# Mutating a minibinder against a bacterial cadmium/lead-responsive regulator

The starting design is a helical, 79-residue minibinder that sits against the bacterial Cd(II)/Pb(II)-responsive transcriptional regulator 2, mainly using its first two helices.

Target sequence: MMRIGELGKKADCPVQTVRFYESEGLLPEPARSQGNFRLYDDAHLQRLLFIRHCRAKDMTLEEIRQLLSFRDRPERDCGEVNALVDSHIAQVRTKMKELRELERELMDLRRSCDTARTSRECGVLNSLAEHA

Starting binder: QSLKEMLMKEMEDMFDQATAEIPEEHQQVLDQMAKAFLQAPADDPALLIKQFEAFSKYLAETLKKIKNGEIISGLELNQ

Modelled complex:
């Protein structure tokens, strides 16, 4: 059994985030010490590491909740997990398109300042200050 | 919400926030102090406040000793 500080250190996860995941039902309720402090086992650590890996892949808490429900009930059809991953791939592709457009917009903004010599003359500052 | 419940929650929040830095031996002392607090009668506010202040003081003194180098931090012991 480990206290929340050790759990957070092992998972590289802030204490506030661990308590948040518990409140969202992503982590099971821990045991309590005689002083009523949280006590966690290795199963909590492994589940927290899984959540962390999913978050690193830009998954939402709702997507992670669905993956955890499949993991908790291993008799379920793997096709549902594949469909969830496919949906997430589609969302990532959409975000890539948005980031490419943002990159283009920033490059255009940067070019507006190629001939600027002072802050008064800077196209970036003037463009960002523009009303609409 | 009772005074006992409010002070319990405050002790829990302070402990959770500090546990990574505090060596295990001092965490065990804080846990025993919290156990004594939980056993105190809810209708004795002077005792509840006294025990809460003892817990808070012990925690503050331990963190000060870590800052001053008198105790090795729990973060450093695991290297």
């Amino acid at each position: 059994m480990m206290r929340i500080g050790e759990l957070g250190k092992k998972a590289d996860c802030p204490v506030q985030t661990v308590r948040f995941y518990e409140s969202e039902g992503l982590l099971p309720e821990p045991a309590r010490s005689q002083g009523n402090f949280r006590l966690y086992d290795d199963a909590h650590l492994q589940r927290l590491l899984f959540i962390r890996h999913c978050r690193a892949k830009d998954m939402t808490l709702e997507e992670i909740r669905q993956l955890l429900s499949f993991r908790d009930r291993p008799e379920r059809d793997c096709g549902e997990v594949n469909a969830l991953v496919d949906s997430h791939i589609a969302q990532v592709r959409t975000k890539m398109k948005e980031l490419r457009e943002l990159e283009r917009e920033l490059m255009d903004l940067r070019r507006s300042c190629d001939t600027a010599r002072t802050s008064r003359e800077c196209g970036v500052l003037n463009s960002l200050a523009e009303h609409a | 919400q009772s005074l006992k419940e409010m002070l319990m929650k405050e002790m829990e929040d302070m402990f959770d926030q500090a546990t990574a830095e505090i060596p295990e031996e001092h965490q065990q002392v804080l846990d025993q102090m919290a156990k004594a607090f939980l056993q105190a009668p809810a209708d004795d506010p002077a005792l509840l406040i006294k025990q809460f202040e003892a817990f808070s003081k012990y925690l503050a003194e331990t963190l000060k000793k870590i800052k001053n180098g008198e105790i090795i931090s729990g973060l450093e012991l695991n290297q």

On the binder's first helix, Glu12, Asp13 and Asp16 face the target's Arg19, Arg32 and Arg38. On its second, Glu24 and Asp31 pair with target Arg3. Binder Phe15, Ala34 and Phe55 gather around target Phe37.

All structures and effects on binding here come from prediction, not from laboratory testing. Each round mutates the template, meaning the best design so far. Mutated residues always belong to the binder.

## Round 1: aspartate 13 to glutamate

Asp13 forms a salt bridge with target Arg19. With glutamate there, the modelled interface deteriorates. Glu13 only grazes the arginine, so the extra methylene probably puts the charge in the wrong place.

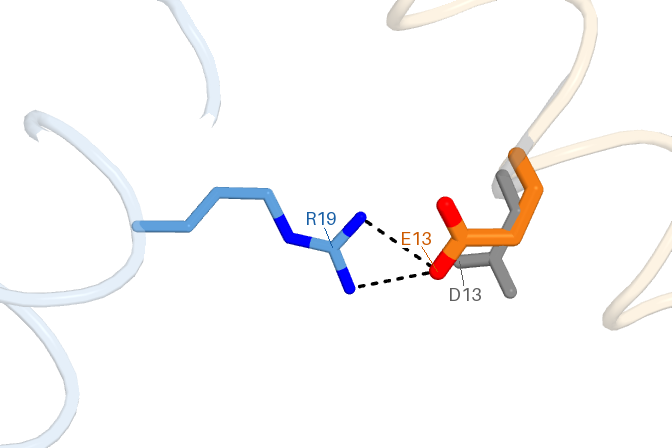
Aspartate 13 to glutamate beside target Arg19, with the old side chain gray, the new one orange and target residues blue. These views use one predicted model apiece and draw its polar contacts as dashes; a bond that most other predictions lack is treated as absent in the text.

## Round 2: aspartate 16 to serine

Asp16 rests against target Ile4 and bridges Arg19 and Arg38. This mutation makes the modelled interface deteriorate sharply, leaving no reliable binding pose. Serine is short and neutral, and likely cannot replace a carboxylate that holds two arginines at once.

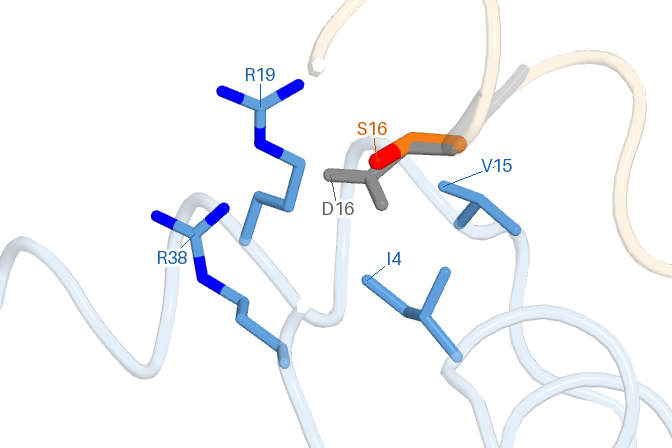
Aspartate 16 to serine, with target Ile4, Val15, Arg19 and Arg38.

## Round 3: methionine 8 to lysine, threonine 19 to aspartate, glutamate 21 to proline, asparagine 78 to serine

Thr19 hydrogen-bonds to the backbone of target Gly5. Met8 and Asn78 only brush target Asn36 and Lys9, respectively, and Glu21 has no steady partner. The modelled interface deteriorates badly, and the binder's placement becomes uncertain. Proline may disturb the first helix, but any of the four could contribute.

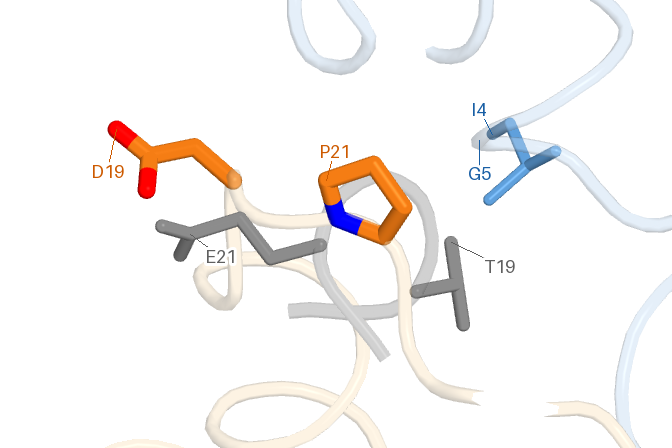
Threonine 19 to aspartate and glutamate 21 to proline, overlaid on the template's pose near target Ile4 and Gly5.

## Round 4: phenylalanine 15 to tyrosine, leucine 30 to isoleucine, lysine 35 to isoleucine, leucine 75 to valine

Phe15 lies against target Arg3 and Phe37, the latter also grazed by Leu30. Lys35 hydrogen-bonds to target Gln34, and Leu75 makes a backbone hydrogen bond with target Lys9. The result is a large deterioration of the modelled interface.

Tyr15 gains a hydrogen bond to Arg3 and Ile30 meets Phe37, but both original hydrogen bonds disappear. Binder Asp31 also loses target Ser33, Gly35 and Phe37, suggesting that the second helix sits less well.

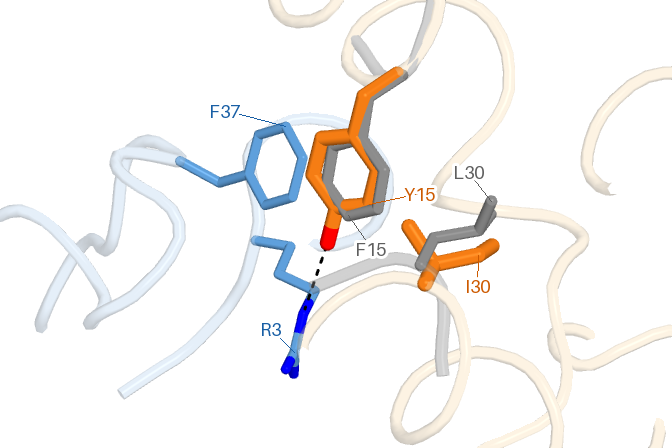
Phenylalanine 15 to tyrosine and leucine 30 to isoleucine, with target Arg3 and Phe37.

## Round 5: glutamate 12 to tryptophan, aspartate 16 to isoleucine, aspartate 31 to leucine, asparagine 78 to tryptophan

The three acids together engage target Arg3, Arg19, Arg32 and Arg38, while Asn78 is peripheral. The modelled interface deteriorates severely, with no dependable pose. Hydrophobic replacements presumably leave those arginines without charge partners.

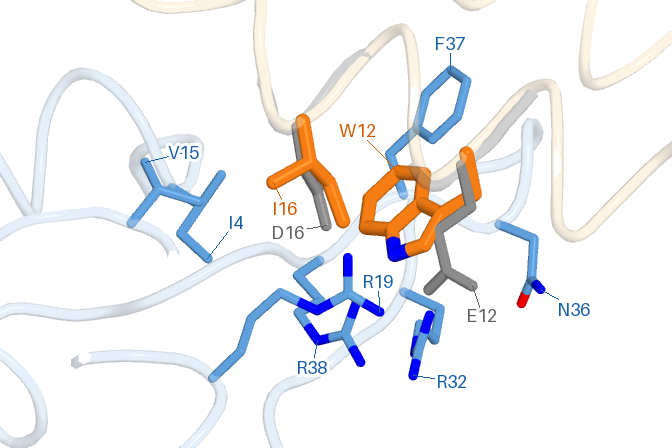
Aspartate 16 to isoleucine and glutamate 12 to tryptophan, overlaid on the template's pose near target Arg19, Arg32 and Arg38.

## Round 6: threonine 19 to aspartate, alanine 20 to glutamate, aspartate 31 to glutamate, lysine 35 to alanine

Thr19 and Ala20 contact target Gly5, and Lys35 contacts Gln34. Asp31 ties together target Arg3, Ser33, Gly35 and Phe37. Here the modelled interface deteriorates.

Glu31 keeps all four partners, Asp19 adds a hydrogen bond to the target's Ile4 backbone, and Ala35 gives up the one to Gln34. These contacts offer no clear explanation for the decline.

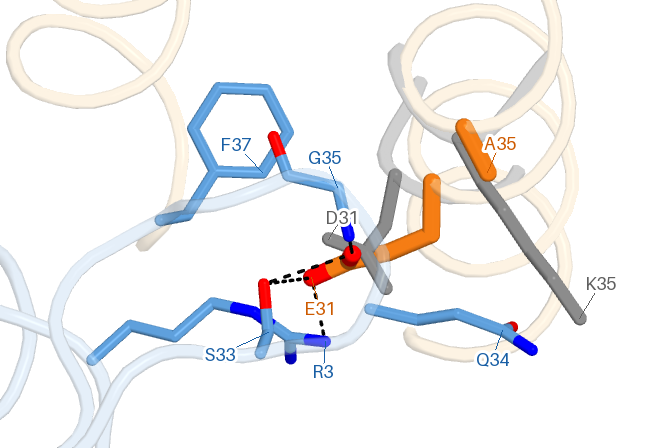
Aspartate 31 to glutamate and lysine 35 to alanine, with target Arg3, Ser33, Gln34, Gly35 and Phe37.

## Round 7: glutamate 12 to phenylalanine, lysine 35 to tryptophan, phenylalanine 55 to leucine, asparagine 78 to arginine

Glu12 bridges target Arg32 and Arg38, and Phe55 touches Phe37. Lys35 meets target Gln34, and Asn78 skims Lys9. The modelled interface deteriorates steeply, and the docking is unresolved. Losing Glu12's charge is a plausible cause, though it is not isolated.

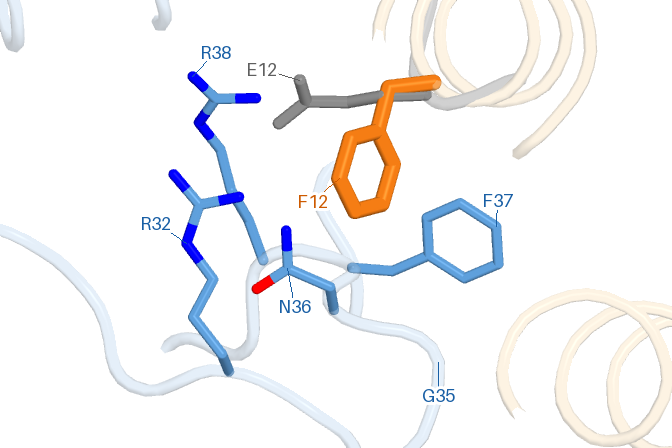
Glutamate 12 to phenylalanine, overlaid on the template's pose near target Arg32, Phe37 and Arg38.

## Round 8: leucine 30 to glycine

Leu30 makes only glancing contact with target Phe37. The modelled interface improves, and this variant becomes the template.

Gly30 itself adds nothing at the interface. Elsewhere, binder Glu12, Gln17 and Thr19 pick up target Arg19, Val15 and Arg3, respectively, while Ala20 eases off Gly5. Removing the side chain may let the helices settle differently.

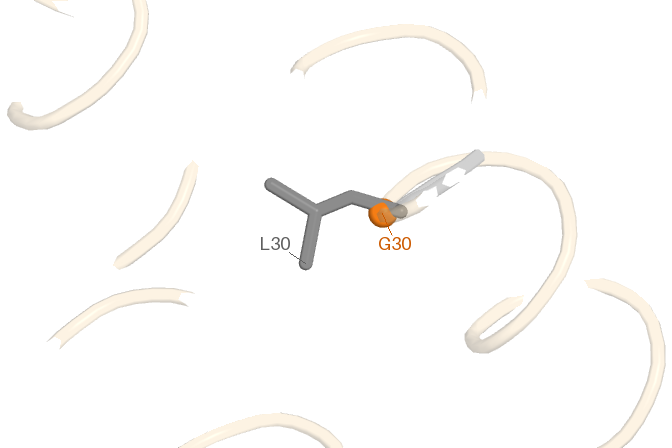
Leucine 30 to glycine, with no target residue close enough to be drawn.

## Round 9: methionine 11 to phenylalanine, alanine 20 to histidine, lysine 35 to serine, phenylalanine 55 to methionine

Phe55 contacts target Phe37, which Met11 just reaches. Ala20 grazes target Gly5 and Val15, and Lys35 bonds to Gln34. A major deterioration of the modelled interface follows, without a trustworthy pose. Altered packing around Phe37 or crowding near Gly5 could be responsible.

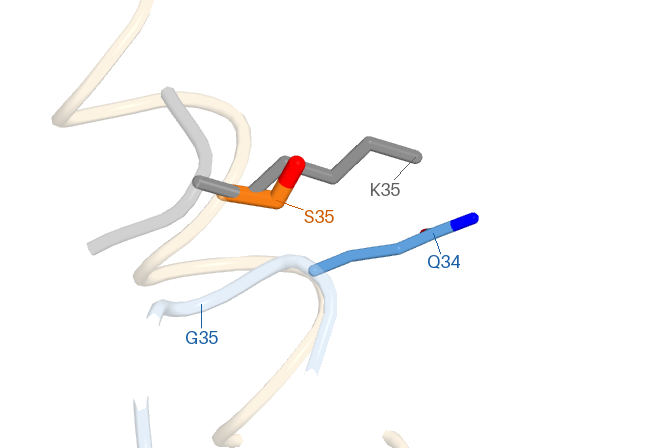
Lysine 35 to serine, with target Gln34 and Gly35.

## Round 10: glutamate 12 to aspartate, aspartate 16 to glutamate, glutamine 27 to methionine, aspartate 31 to glutamine

Glu12 and Asp16 share the target's Arg19/Arg32/Arg38 cluster. Asp31 pairs with target Arg3, which Gln27 now only brushes. The modelled interface deteriorates greatly and the pose is uncertain. The first two swaps preserve charge, so reach may matter, although neutralizing Asp31 could also explain it.

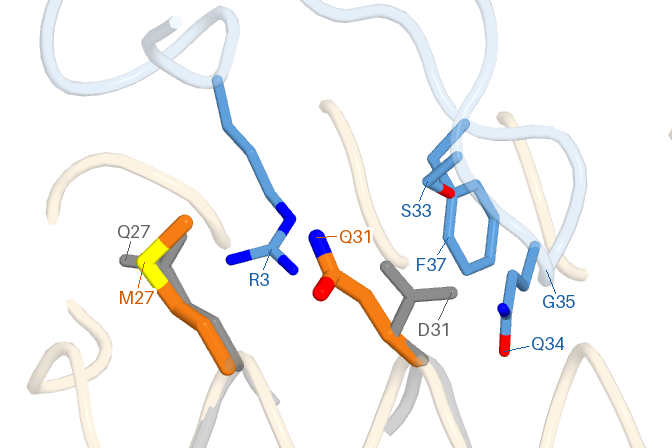
Aspartate 31 to glutamine and glutamine 27 to methionine, overlaid on the template's pose near target Arg3, Ser33 and Phe37.

## Round 11: phenylalanine 15 to tyrosine

Phe15 sits against target Arg3 and Phe37. Adding just a hydroxyl makes the modelled interface deteriorate sharply.

Tyr15 retains the packing and hydrogen-bonds to Arg3, but binder Glu24 loses its salt bridge to that arginine and Gln17 leaves target Val15. The hydroxyl probably fits this site poorly, which could also account for round 4.

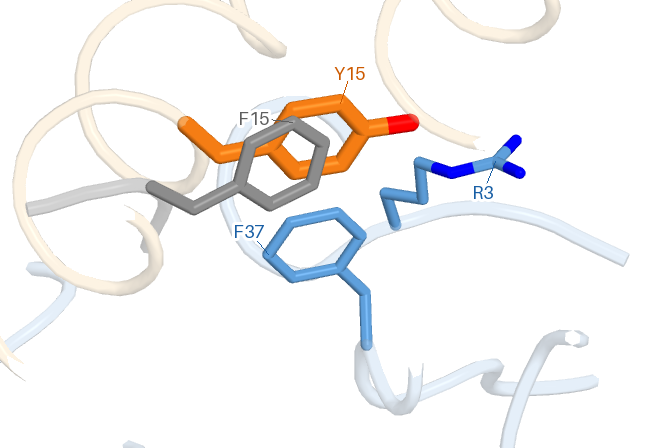
Phenylalanine 15 to tyrosine, with target Arg3 and Phe37.

## Round 12: phenylalanine 15 to methionine, aspartate 16 to leucine, glutamate 24 to tyrosine, aspartate 31 to histidine

Phe15, Glu24 and Asp31 all meet target Arg3, and Asp16 holds Arg19 and Arg38. The modelled interface deteriorates heavily, with no convincing placement. Stripping three acids and an aromatic ring likely weakens both arginine sites.

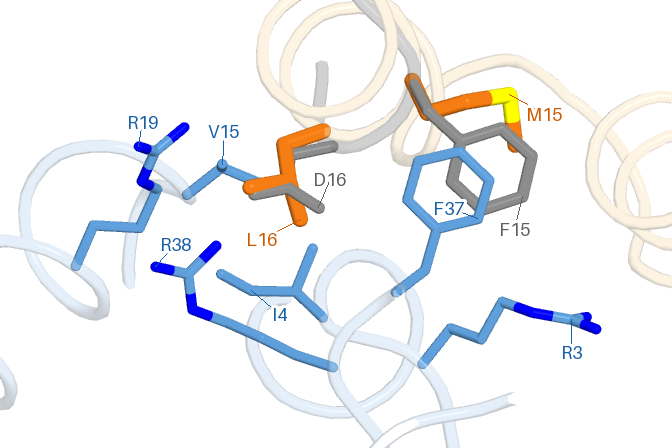
Aspartate 16 to leucine and phenylalanine 15 to methionine, overlaid on the template's pose near target Arg3, Arg19, Phe37 and Arg38.

## Round 13: lysine 35 to alanine

Lys35 both touches and hydrogen-bonds to target Gln34. The modelled interface is essentially unchanged, and the template stays. Ala35 keeps the touch without the bond, so that bond appears dispensable, and round 6's decline probably came from its other mutations.

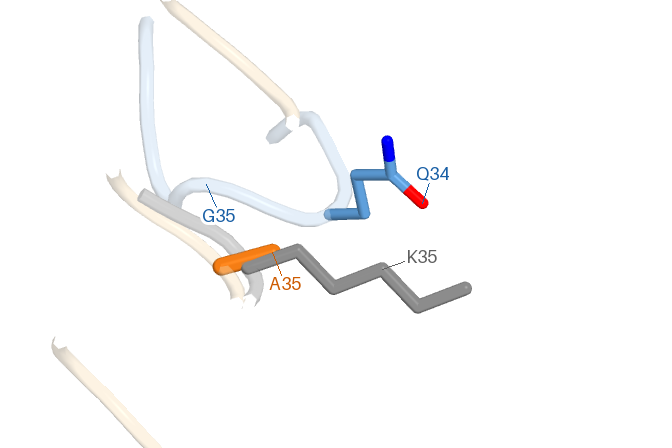
Lysine 35 to alanine, with target Gln34 and Gly35.

## Round 14: aspartate 13 to isoleucine, aspartate 16 to glycine, lysine 35 to glutamate, leucine 38 to isoleucine

Both aspartates pair with target Arg19, while Lys35 and Leu38 contact target Gln34 and Gly35. The modelled interface deteriorates drastically, yielding no settled pose. Given round 2, losing Asp16 might be enough.

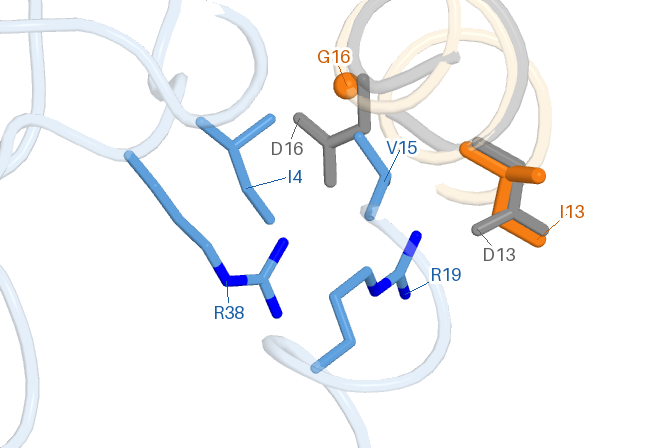
Aspartate 16 to glycine and aspartate 13 to isoleucine, overlaid on the template's pose near target Ile4, Arg19 and Arg38.

## Round 15: methionine 11 to isoleucine, glutamate 12 to asparagine, glutamate 24 to glutamine, leucine 75 to proline

The two glutamates cover all four target arginines at this site. Met11 skims target Phe37, and Leu75 leans on Lys9. Together, the mutations make the modelled interface deteriorate by a wide margin.

Ile11 and Asn12 rest on Phe37, but both glutamates' salt bridges vanish and Pro75 has no steady contact. Extra packing apparently cannot compensate.

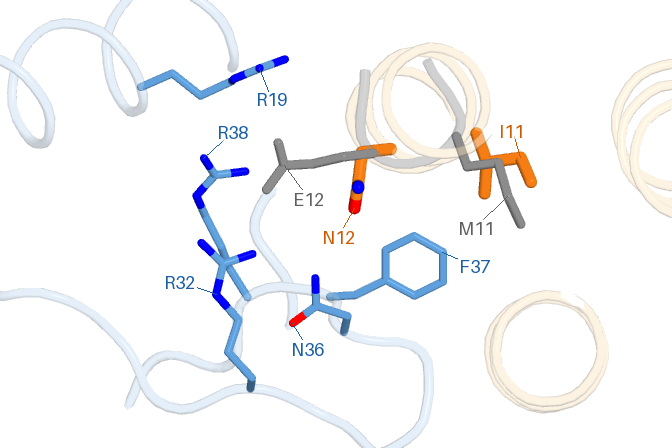
Glutamate 12 to asparagine and methionine 11 to isoleucine, with target Arg19, Arg32, Phe37 and Arg38.

## Round 16: glutamate 12 to histidine, aspartate 13 to proline, aspartate 16 to glutamate, glutamate 24 to threonine

All four original acids form salt bridges with target arginines. The modelled interface deteriorates profoundly, and no pose is credible. Three negative charges are gone, and a mid-helix proline may distort what remains.

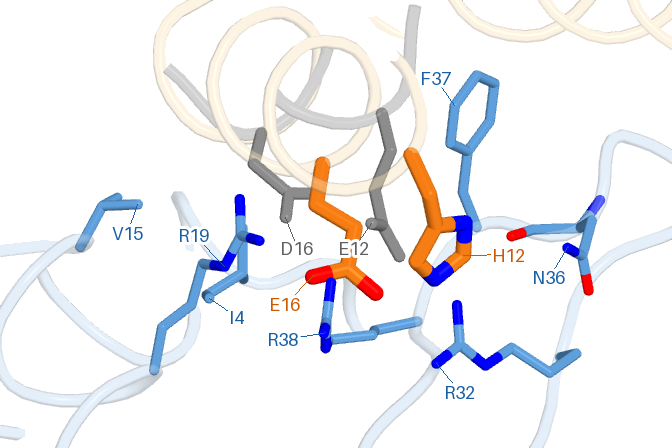
Glutamate 12 to histidine and aspartate 16 to glutamate, overlaid on the template's pose near target Arg19, Arg32 and Arg38.

## Round 17: threonine 19 to serine, alanine 20 to proline, glycine 30 to leucine, lysine 35 to glutamine

Thr19 touches target Arg3 and bonds to the Gly5 backbone. Ala20 grazes target Gly5 and Val15, Gly30 grazes Phe37, and Lys35 bonds to Gln34. The modelled interface improves, making this the new template.

Ser19 and Gln35 keep their hydrogen bonds, and Pro20 now packs against Gly5 and Val15. Proline may fill that gap well at the helix's end, though no mutation can be credited alone. Leu30 returns and round 8's added contacts disappear, so glycine is not required.

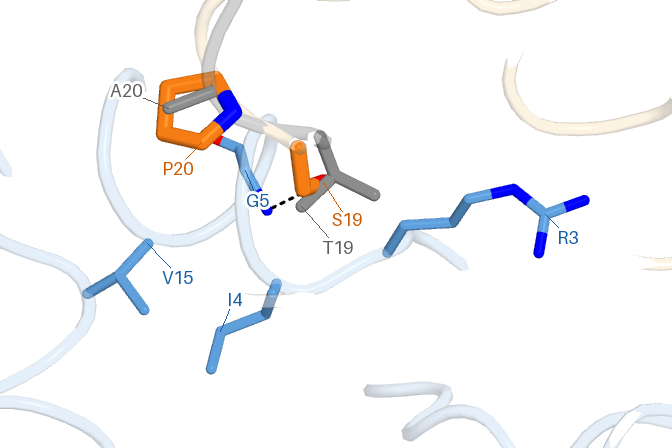
Threonine 19 to serine and alanine 20 to proline, with target Arg3, Ile4, Gly5 and Val15.

## The resulting design

Round 17 gives the best design overall, with a confidently modelled interface that improves greatly on the start. Its net mutations are threonine 19 to serine, alanine 20 to proline and lysine 35 to glutamine.

Final binder: QSLKEMLMKEMEDMFDQASPEIPEEHQQVLDQMAQAFLQAPADDPALLIKQFEAFSKYLAETLKKIKNGEIISGLELNQ

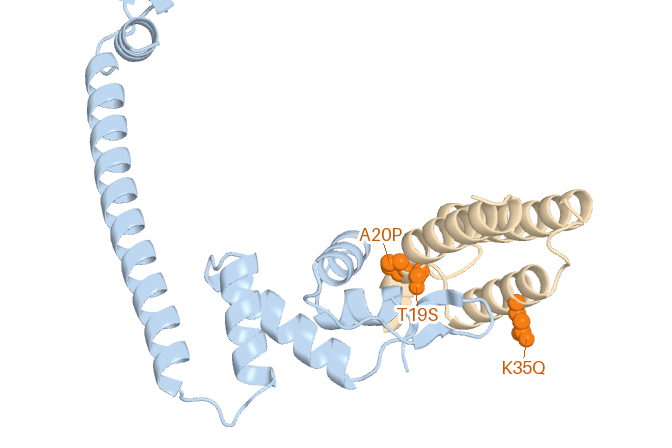
The final complex, with the target pale blue, the binder pale orange and side chains differing from the start as orange spheres.

## What this target wants

The predictions favor acids of the right length facing the target's arginines. Binder Asp16 and Asp13 have the clearest support, since each fares worse when mutated alone. Glu12, Glu24 and Asp31 complete the network, though they were only changed in groups.

Against target Arg3 and Phe37, the models prefer phenylalanine to tyrosine at binder position 15, with Phe55 alongside. Near target Gly5 and Val15, the best design pairs a small hydroxyl side chain at 19 with a compact, nonpolar proline at 20. Position 35 accepts lysine, alanine or glutamine, and position 30 accepts leucine or glycine, depending on context.

The predictions argue against neutralizing the acids, lengthening Asp13, or trading an existing salt bridge for a new hydrogen bond or extra hydrophobic contact.